Nanobody variants against a bacterial DUF3173 domain-containing protein

An arginine projecting from a helix marked this site on a bacterial DUF3173 domain-containing protein, with the starting nanobody's CDR3 loop making several backbone hydrogen bonds to it. All structures and binding effects described here were computed, not measured in a laboratory.

Target sequence: MVITKNELMKLGYGKYQSERIIRQAKAIMVSKSYTYYENRRLGLVPVESVEEVLDMKIEVEEDFQNHG

Starting nanobody: EVQLLESGGGEVQPGGSLRLSCAASGFTFDDYLLSWYRQAPGKQREWVSTILDSGSTYYAESVKGRFTISRDNAKNTLYLQMSSLRAEDTAVYYCAAIDLSLLSDDLKTYWGQGTLVTVKP

Structure prediction before any mutation:
């Protein structure tokens, strides 16, 4: 499952906070040698990496994935 | 410029402890993800631990429960407290910083020069 800043904002995080969370998740992926996540244009991250940033489980609802 | 300088490495006996420090200059820690890595002889560099500005910490499974990462923002310094050291912990330890503030730029990792930790067999 993947997540963007938009899903984080729907969960109640502010815009800047959501952008920082995504960048932190990308940095975690890069630190684990997934250099694909270095790219500034990439705004999608695995939900698991965001869970690591926030130290909590994130429920990825069908609305985030299926309702555009 | 971002500069990172590790210290505190040395020889230690199995079961011993060491505290590594990484002094940062040219930036403040506020918008950086800070990590420790290590590279044992003949092996690839591997991730050890990460600390976020929120204080959340993460550890590689091989060091969980033995190593503690921390930061002192007033001193602009990152620490790694290593305990219950084993021969397999012998490596050059590097601190690293990833700039989180430049949302429009690719992620860039800044590396220190490393400090050697030797755990005698």

With each chain numbered sequentially, that arginine was target R23. Nearby, binder D31 and D53 paired with target R20, while binder L33, I98 and L107 gathered around target A27. Each mutant was compared with the parent sequence, meaning the best design up to that point.

D53P, in CDR2, had higher predicted affinity and was kept. The aspartate had formed a salt bridge with target R20 and a hydrogen bond with Q24, whereas proline only grazed Q24. The contacts did not explain the gain, though proline may have steadied the loop.

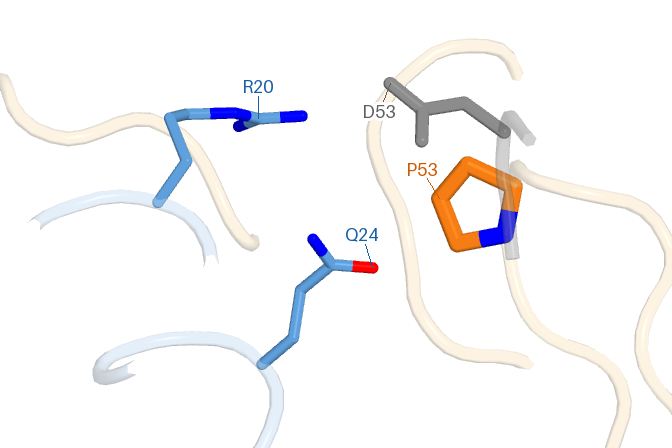
D53P beside target R20 and Q24, with the old side chain gray, the new one orange and target residues blue. Each close-up shows one of several predicted models, with close polar atoms joined by dashes; the discussion ignores those that don't recur across predictions.

L100D, in CDR3, was predicted to be severely damaging. Leucine had rested against target Q24, with backbone hydrogen bonds to R20 and R23. No reliable complex emerged, perhaps because burying a carboxylate there was costly despite the nearby arginines.

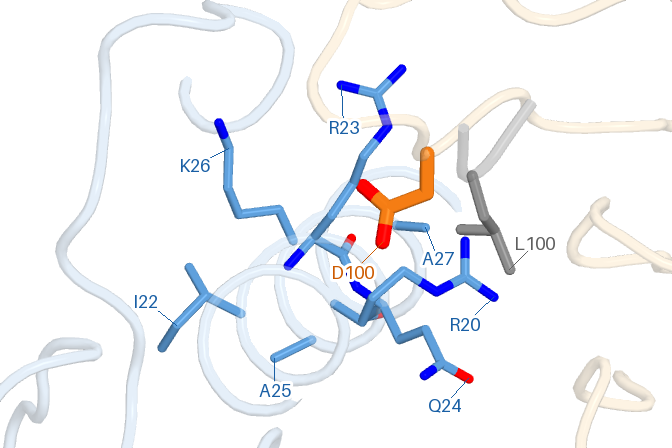
L100D laid onto the parent's pose, near target R20, R23 and Q24.

The calculation strongly disfavored D31Y+I98V+L100W+D106Q. The replaced residues had spanned the site, contacting target R20, Q24, A27 and R40 among others. The mutant could not be placed with confidence, and no single change could be blamed.

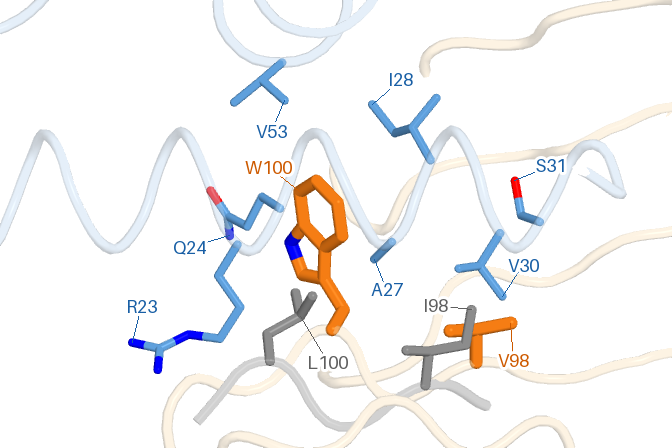
L100W and I98V near target R23, Q24, A27 and V30.

Predicted affinity was much lower for S35N+P53Y+I98N+S101Q. Its binding mode was uncertain. Binder I98 had covered target A27 and V30, a nonpolar patch probably ill suited to asparagine, although the other changes may have contributed.

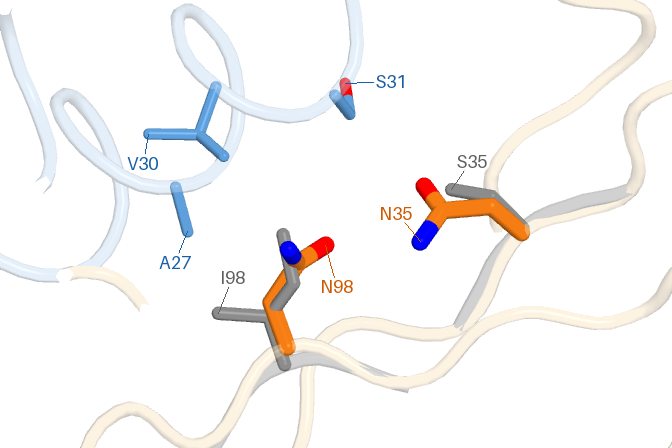
I98N and S35N laid onto the parent's pose, near target A27, V30 and S31.

D31Y+S56R was disfavored by the calculation. In CDR2, arginine reached target D55 to form a salt bridge where serine had made no lasting contact. In CDR1, tyrosine gave up the bridge to target R20, and elsewhere binder D106 left target E38. The losses apparently outweighed the gain.

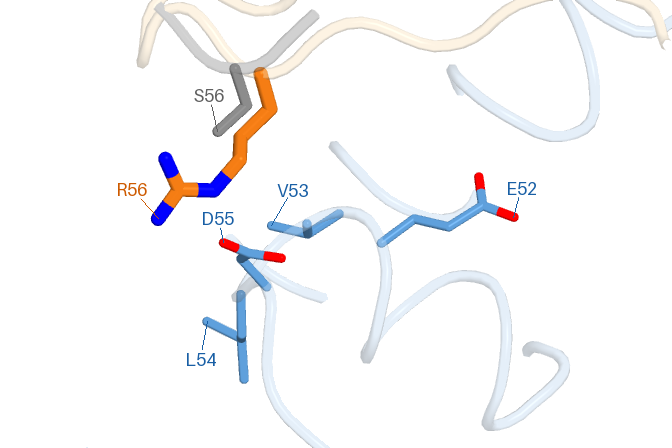
S56R near target E52 and D55.

D99S+L102I+D105Y+D106G was predicted to be very damaging. Binder L102 had lain across target Y16, E19, R20 and R23, and binder D106 had hydrogen-bonded to the target R40 backbone. No dependable pose remained, possibly because removing three aspartates altered CDR3's shape and its charge beside these arginines.

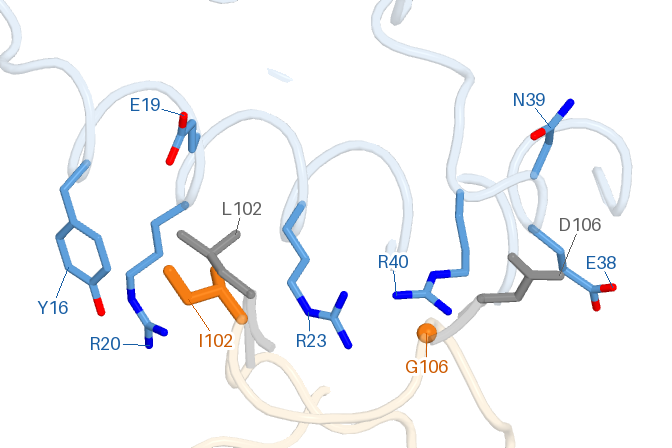
L102I and D106G near target Y16, R20, R23 and R40.

For D31N+L102D+D105K+D106P, predicted affinity was lower. Backbone bonds to target R23 survived at binder positions 102 and 105. However, neutral asparagine could not keep the salt bridge to target R20, aspartate lacked leucine's broad packing, and proline only brushed the target loop at R40.

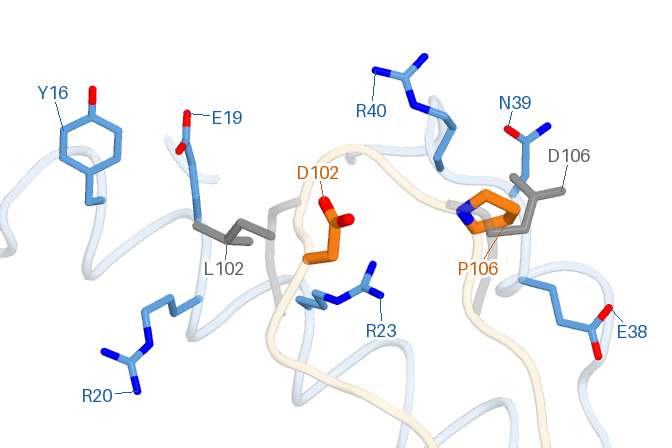
D106P and L102D near target Y16, R23, E38 and R40.

S35Y+S56R+D99Y+D105E was favored by the calculation and became the parent sequence. Binder Y35 settled against target S31, which serine had hardly reached. Binder R56 paired with target D55 and hydrogen-bonded to the target E52 backbone. Positions 99 and 105 kept their backbone bonds to target R23, while binder Y37 lost its bond to target S31. The longer reach at 35 and 56 offered a plausible explanation.

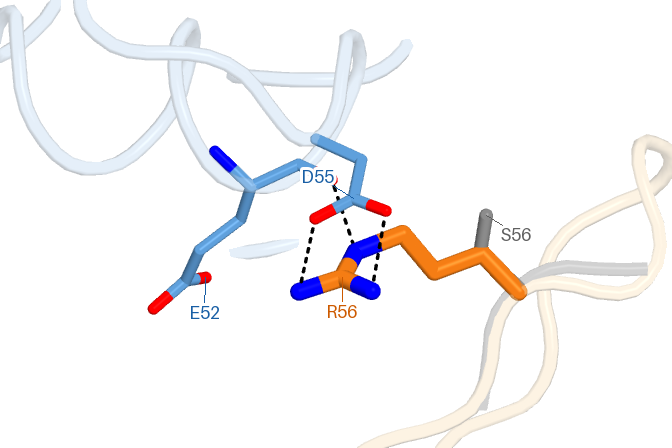
S56R beside target E52 and D55.

Y35D+L100T+D106E+L107D had far lower predicted affinity. It yielded no trustworthy complex. Binder Y35, L100 and L107 had all supplied packing, the last against target R23, K26 and A27, and more polar replacements probably covered those surfaces poorly.

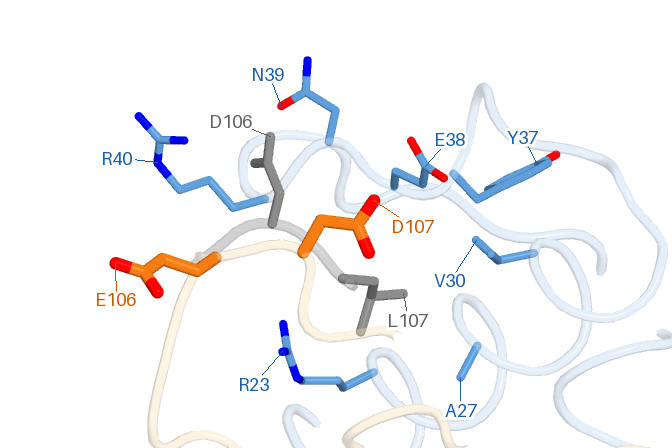
L107D and D106E laid onto the parent's pose, near target R23, A27, E38 and R40.

D31Y+L107I was heavily disfavored by the calculation. Tyrosine lost the salt bridge to target R20. Isoleucine kept the backbone bond with target E38 but shifted its packing from R23 toward V30. Binder L100 also lost its bond to target R20, and binder D106 its packing on target E38 and N39, suggesting a wider loosening of CDR3.

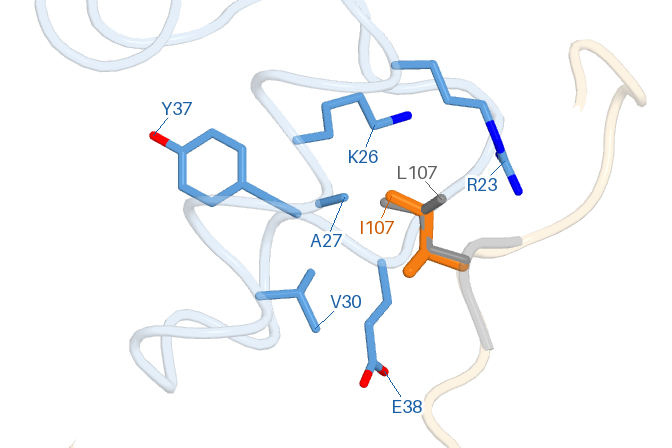
L107I among target R23, K26, A27, V30 and E38.

The double reversion Y35S+R56S lowered predicted affinity. The serines scarcely reached target S31 and D55, and renewed contact between binder Y37 and target S31 did not compensate. This supported the value of the two larger side chains without separating their contributions.

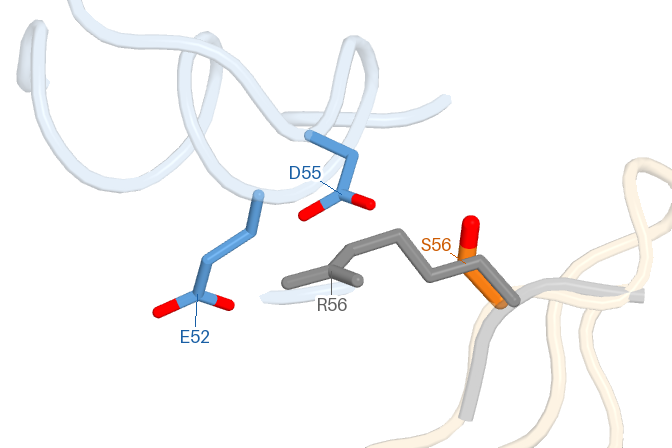
R56S beside target E52 and D55.

T109N, in CDR3, was predicted to be highly damaging. Both side chains only skimmed target V30, so local contacts did not explain it. Elsewhere, binder D106 lost its packing on target E38 and N39 while binder T50 gained a bond to target S31, hinting at an indirect effect.

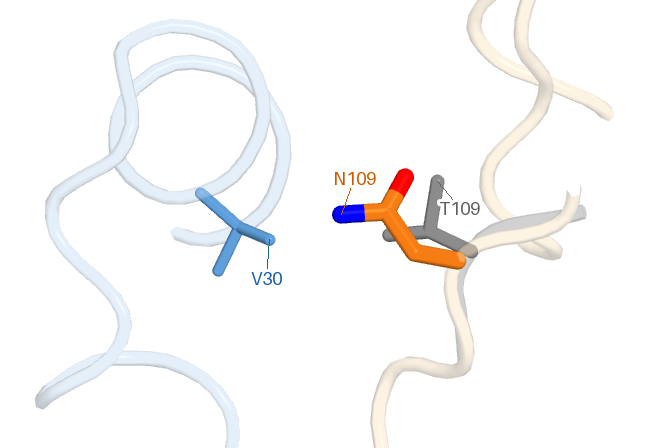
T109N beside target V30.

Predicted affinity fell sharply with Y35S+P53S+E105R+L107A. No convincing pose was found. Serine and alanine removed bulk that had contacted target S31, R23, K26 and A27, and the new arginine may have been repelled by the target's own.

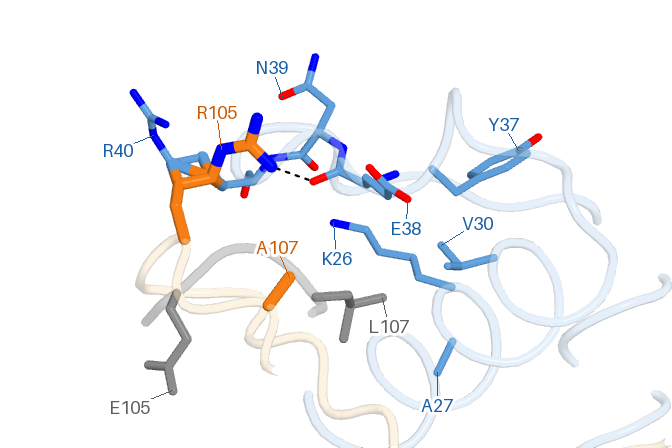
L107A and E105R near target K26, A27, E38 and R40.

The calculation also strongly disfavored R56K+D106P. Lysine preserved the salt bridge to target D55 but not arginine's bond to the target E52 backbone. Proline still touched target R40 but could supply neither aspartate's salt bridge nor its hydrogen bond. New bonds from binder T50 and S104 evidently fell short of replacing these.

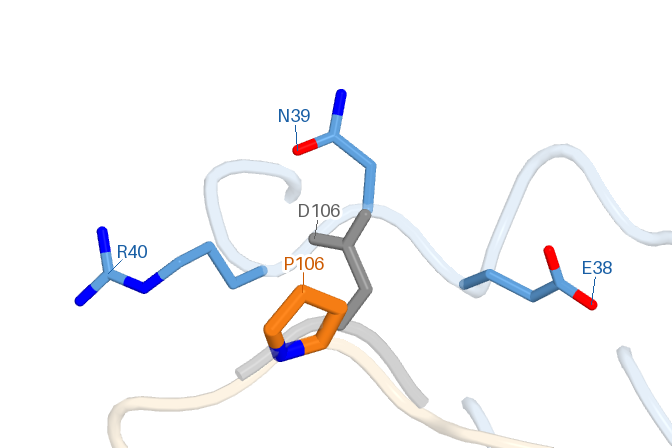
D106P beside target E38, N39 and R40.

Y35V+P53I+L102N+S104T gave much lower predicted affinity. Valine still met target S31, and binder I53 and T104 made backbone hydrogen bonds to target Q24 and R40. Asparagine, however, lost leucine's packing along the target helix from Y16 to R23, which may have mattered more than the added bonds.

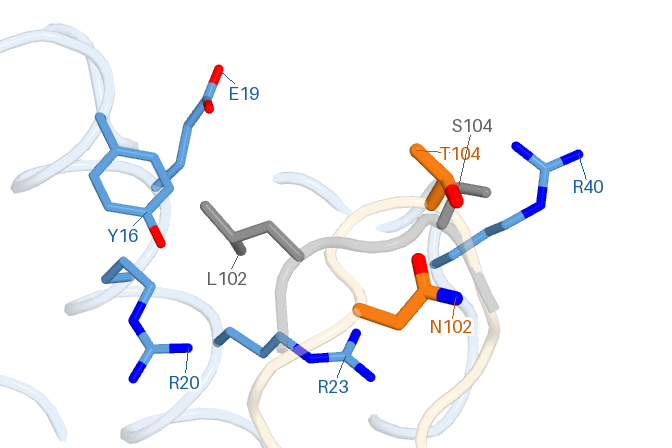
L102N and S104T near target Y16, E19, R20, R23 and R40.

D31Y alone was predicted to be damaging. Tyrosine found no stable partner, and target R20 lost both the salt bridge and its backbone bond with binder L100. The aspartate may therefore have helped position that arginine for CDR3.

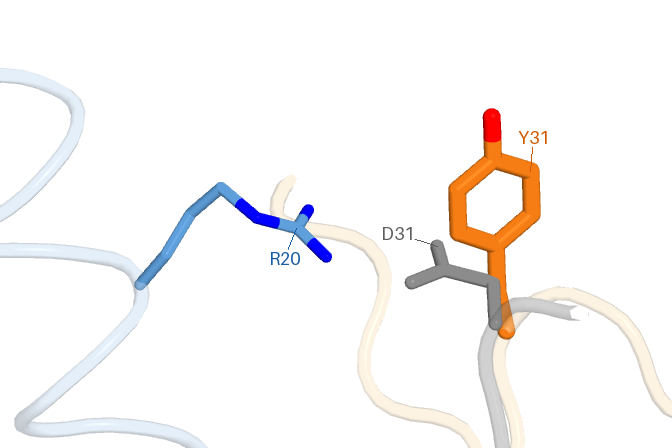
D31Y beside target R20.

With L33I, in CDR1, predicted affinity was far lower. Leucine had fitted against target A27 and I28, and the mutant had no reliable placement. Isoleucine is similarly hydrophobic but branches nearer the backbone, so shape was the likely problem.

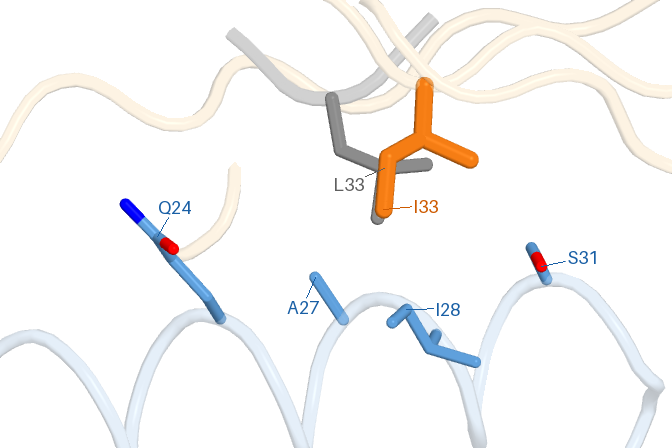
L33I near target Q24, A27, I28 and S31.

Y35A+Y58R+I98F+D106E was greatly disfavored by the calculation. The binder's tyrosines had contacted target S31 and I28, and its I98 had covered target A27, V30 and S31. Lost packing or crowding by phenylalanine was possible, but the pose was too uncertain to tell.

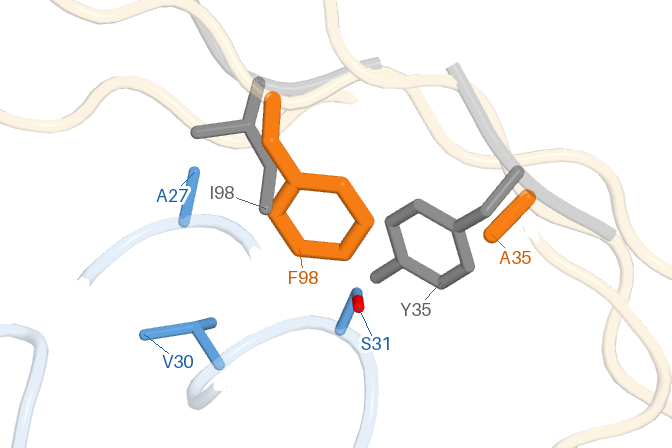
I98F and Y35A near target A27, V30 and S31.

Y58L+L107I was predicted to be advantageous and was kept. In CDR2, leucine retained tyrosine's contact with target I28 and added E52, while binder W47 gained packing on target S31. Isoleucine again traded target R23 for V30, and binder I98 and D106 shed some packing. Since L107I had fared badly alongside D31Y, its own contribution remained unresolved.

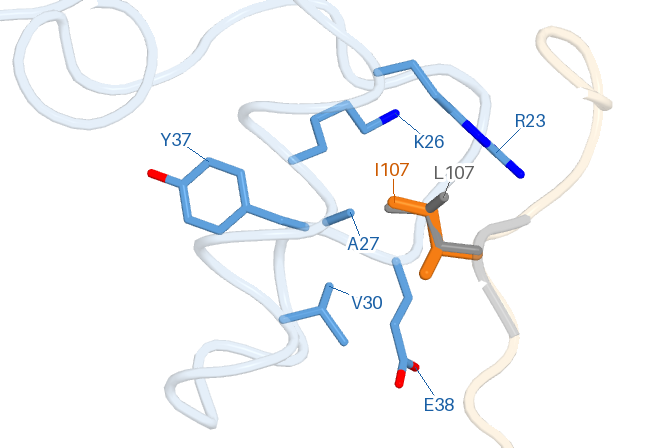
L107I among target R23, K26, A27, V30 and E38.

This last mutant was the best overall, carrying S35Y+D53P+S56R+Y58L+D99Y+D105E+L107I. Its predicted affinity was much higher than the starting nanobody's, and its interface was modelled with moderate confidence.

Final nanobody: EVQLLESGGGEVQPGGSLRLSCAASGFTFDDYLLYWYRQAPGKQREWVSTILPSGRTLYAESVKGRFTISRDNAKNTLYLQMSSLRAEDTAVYYCAAIYLSLLSEDIKTYWGQGTLVTVKP

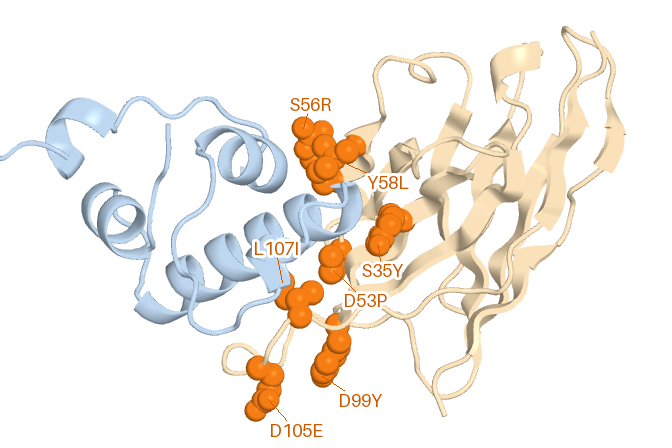
The final complex, with the target pale blue, the binder pale orange and side chains that differ from the start as orange spheres.

Overall, the predictions favored a CDR3 that held target R23 through backbone bonds, leaving some freedom in the side chains at binder positions 99 and 105. Around it they favored closely fitting nonpolar residues: binder L33 and I98 over target A27, leucines at binder 100 and 102, and leucine or, together with L58, isoleucine at 107. Toward the edges they favored complementary charges, with binder D31 facing target R20, binder R56 facing target D55, and binder D106 near target R40. Binder P53 helped on its own, and Y35 and R56 helped as a pair.

The clearest changes to avoid, each disfavored alone, were L100D, L33I, T109N and D31Y. Combinations that put polar residues at binder positions 98, 102 or 107, or replaced D106, also consistently lowered predicted affinity, although those changes were never isolated.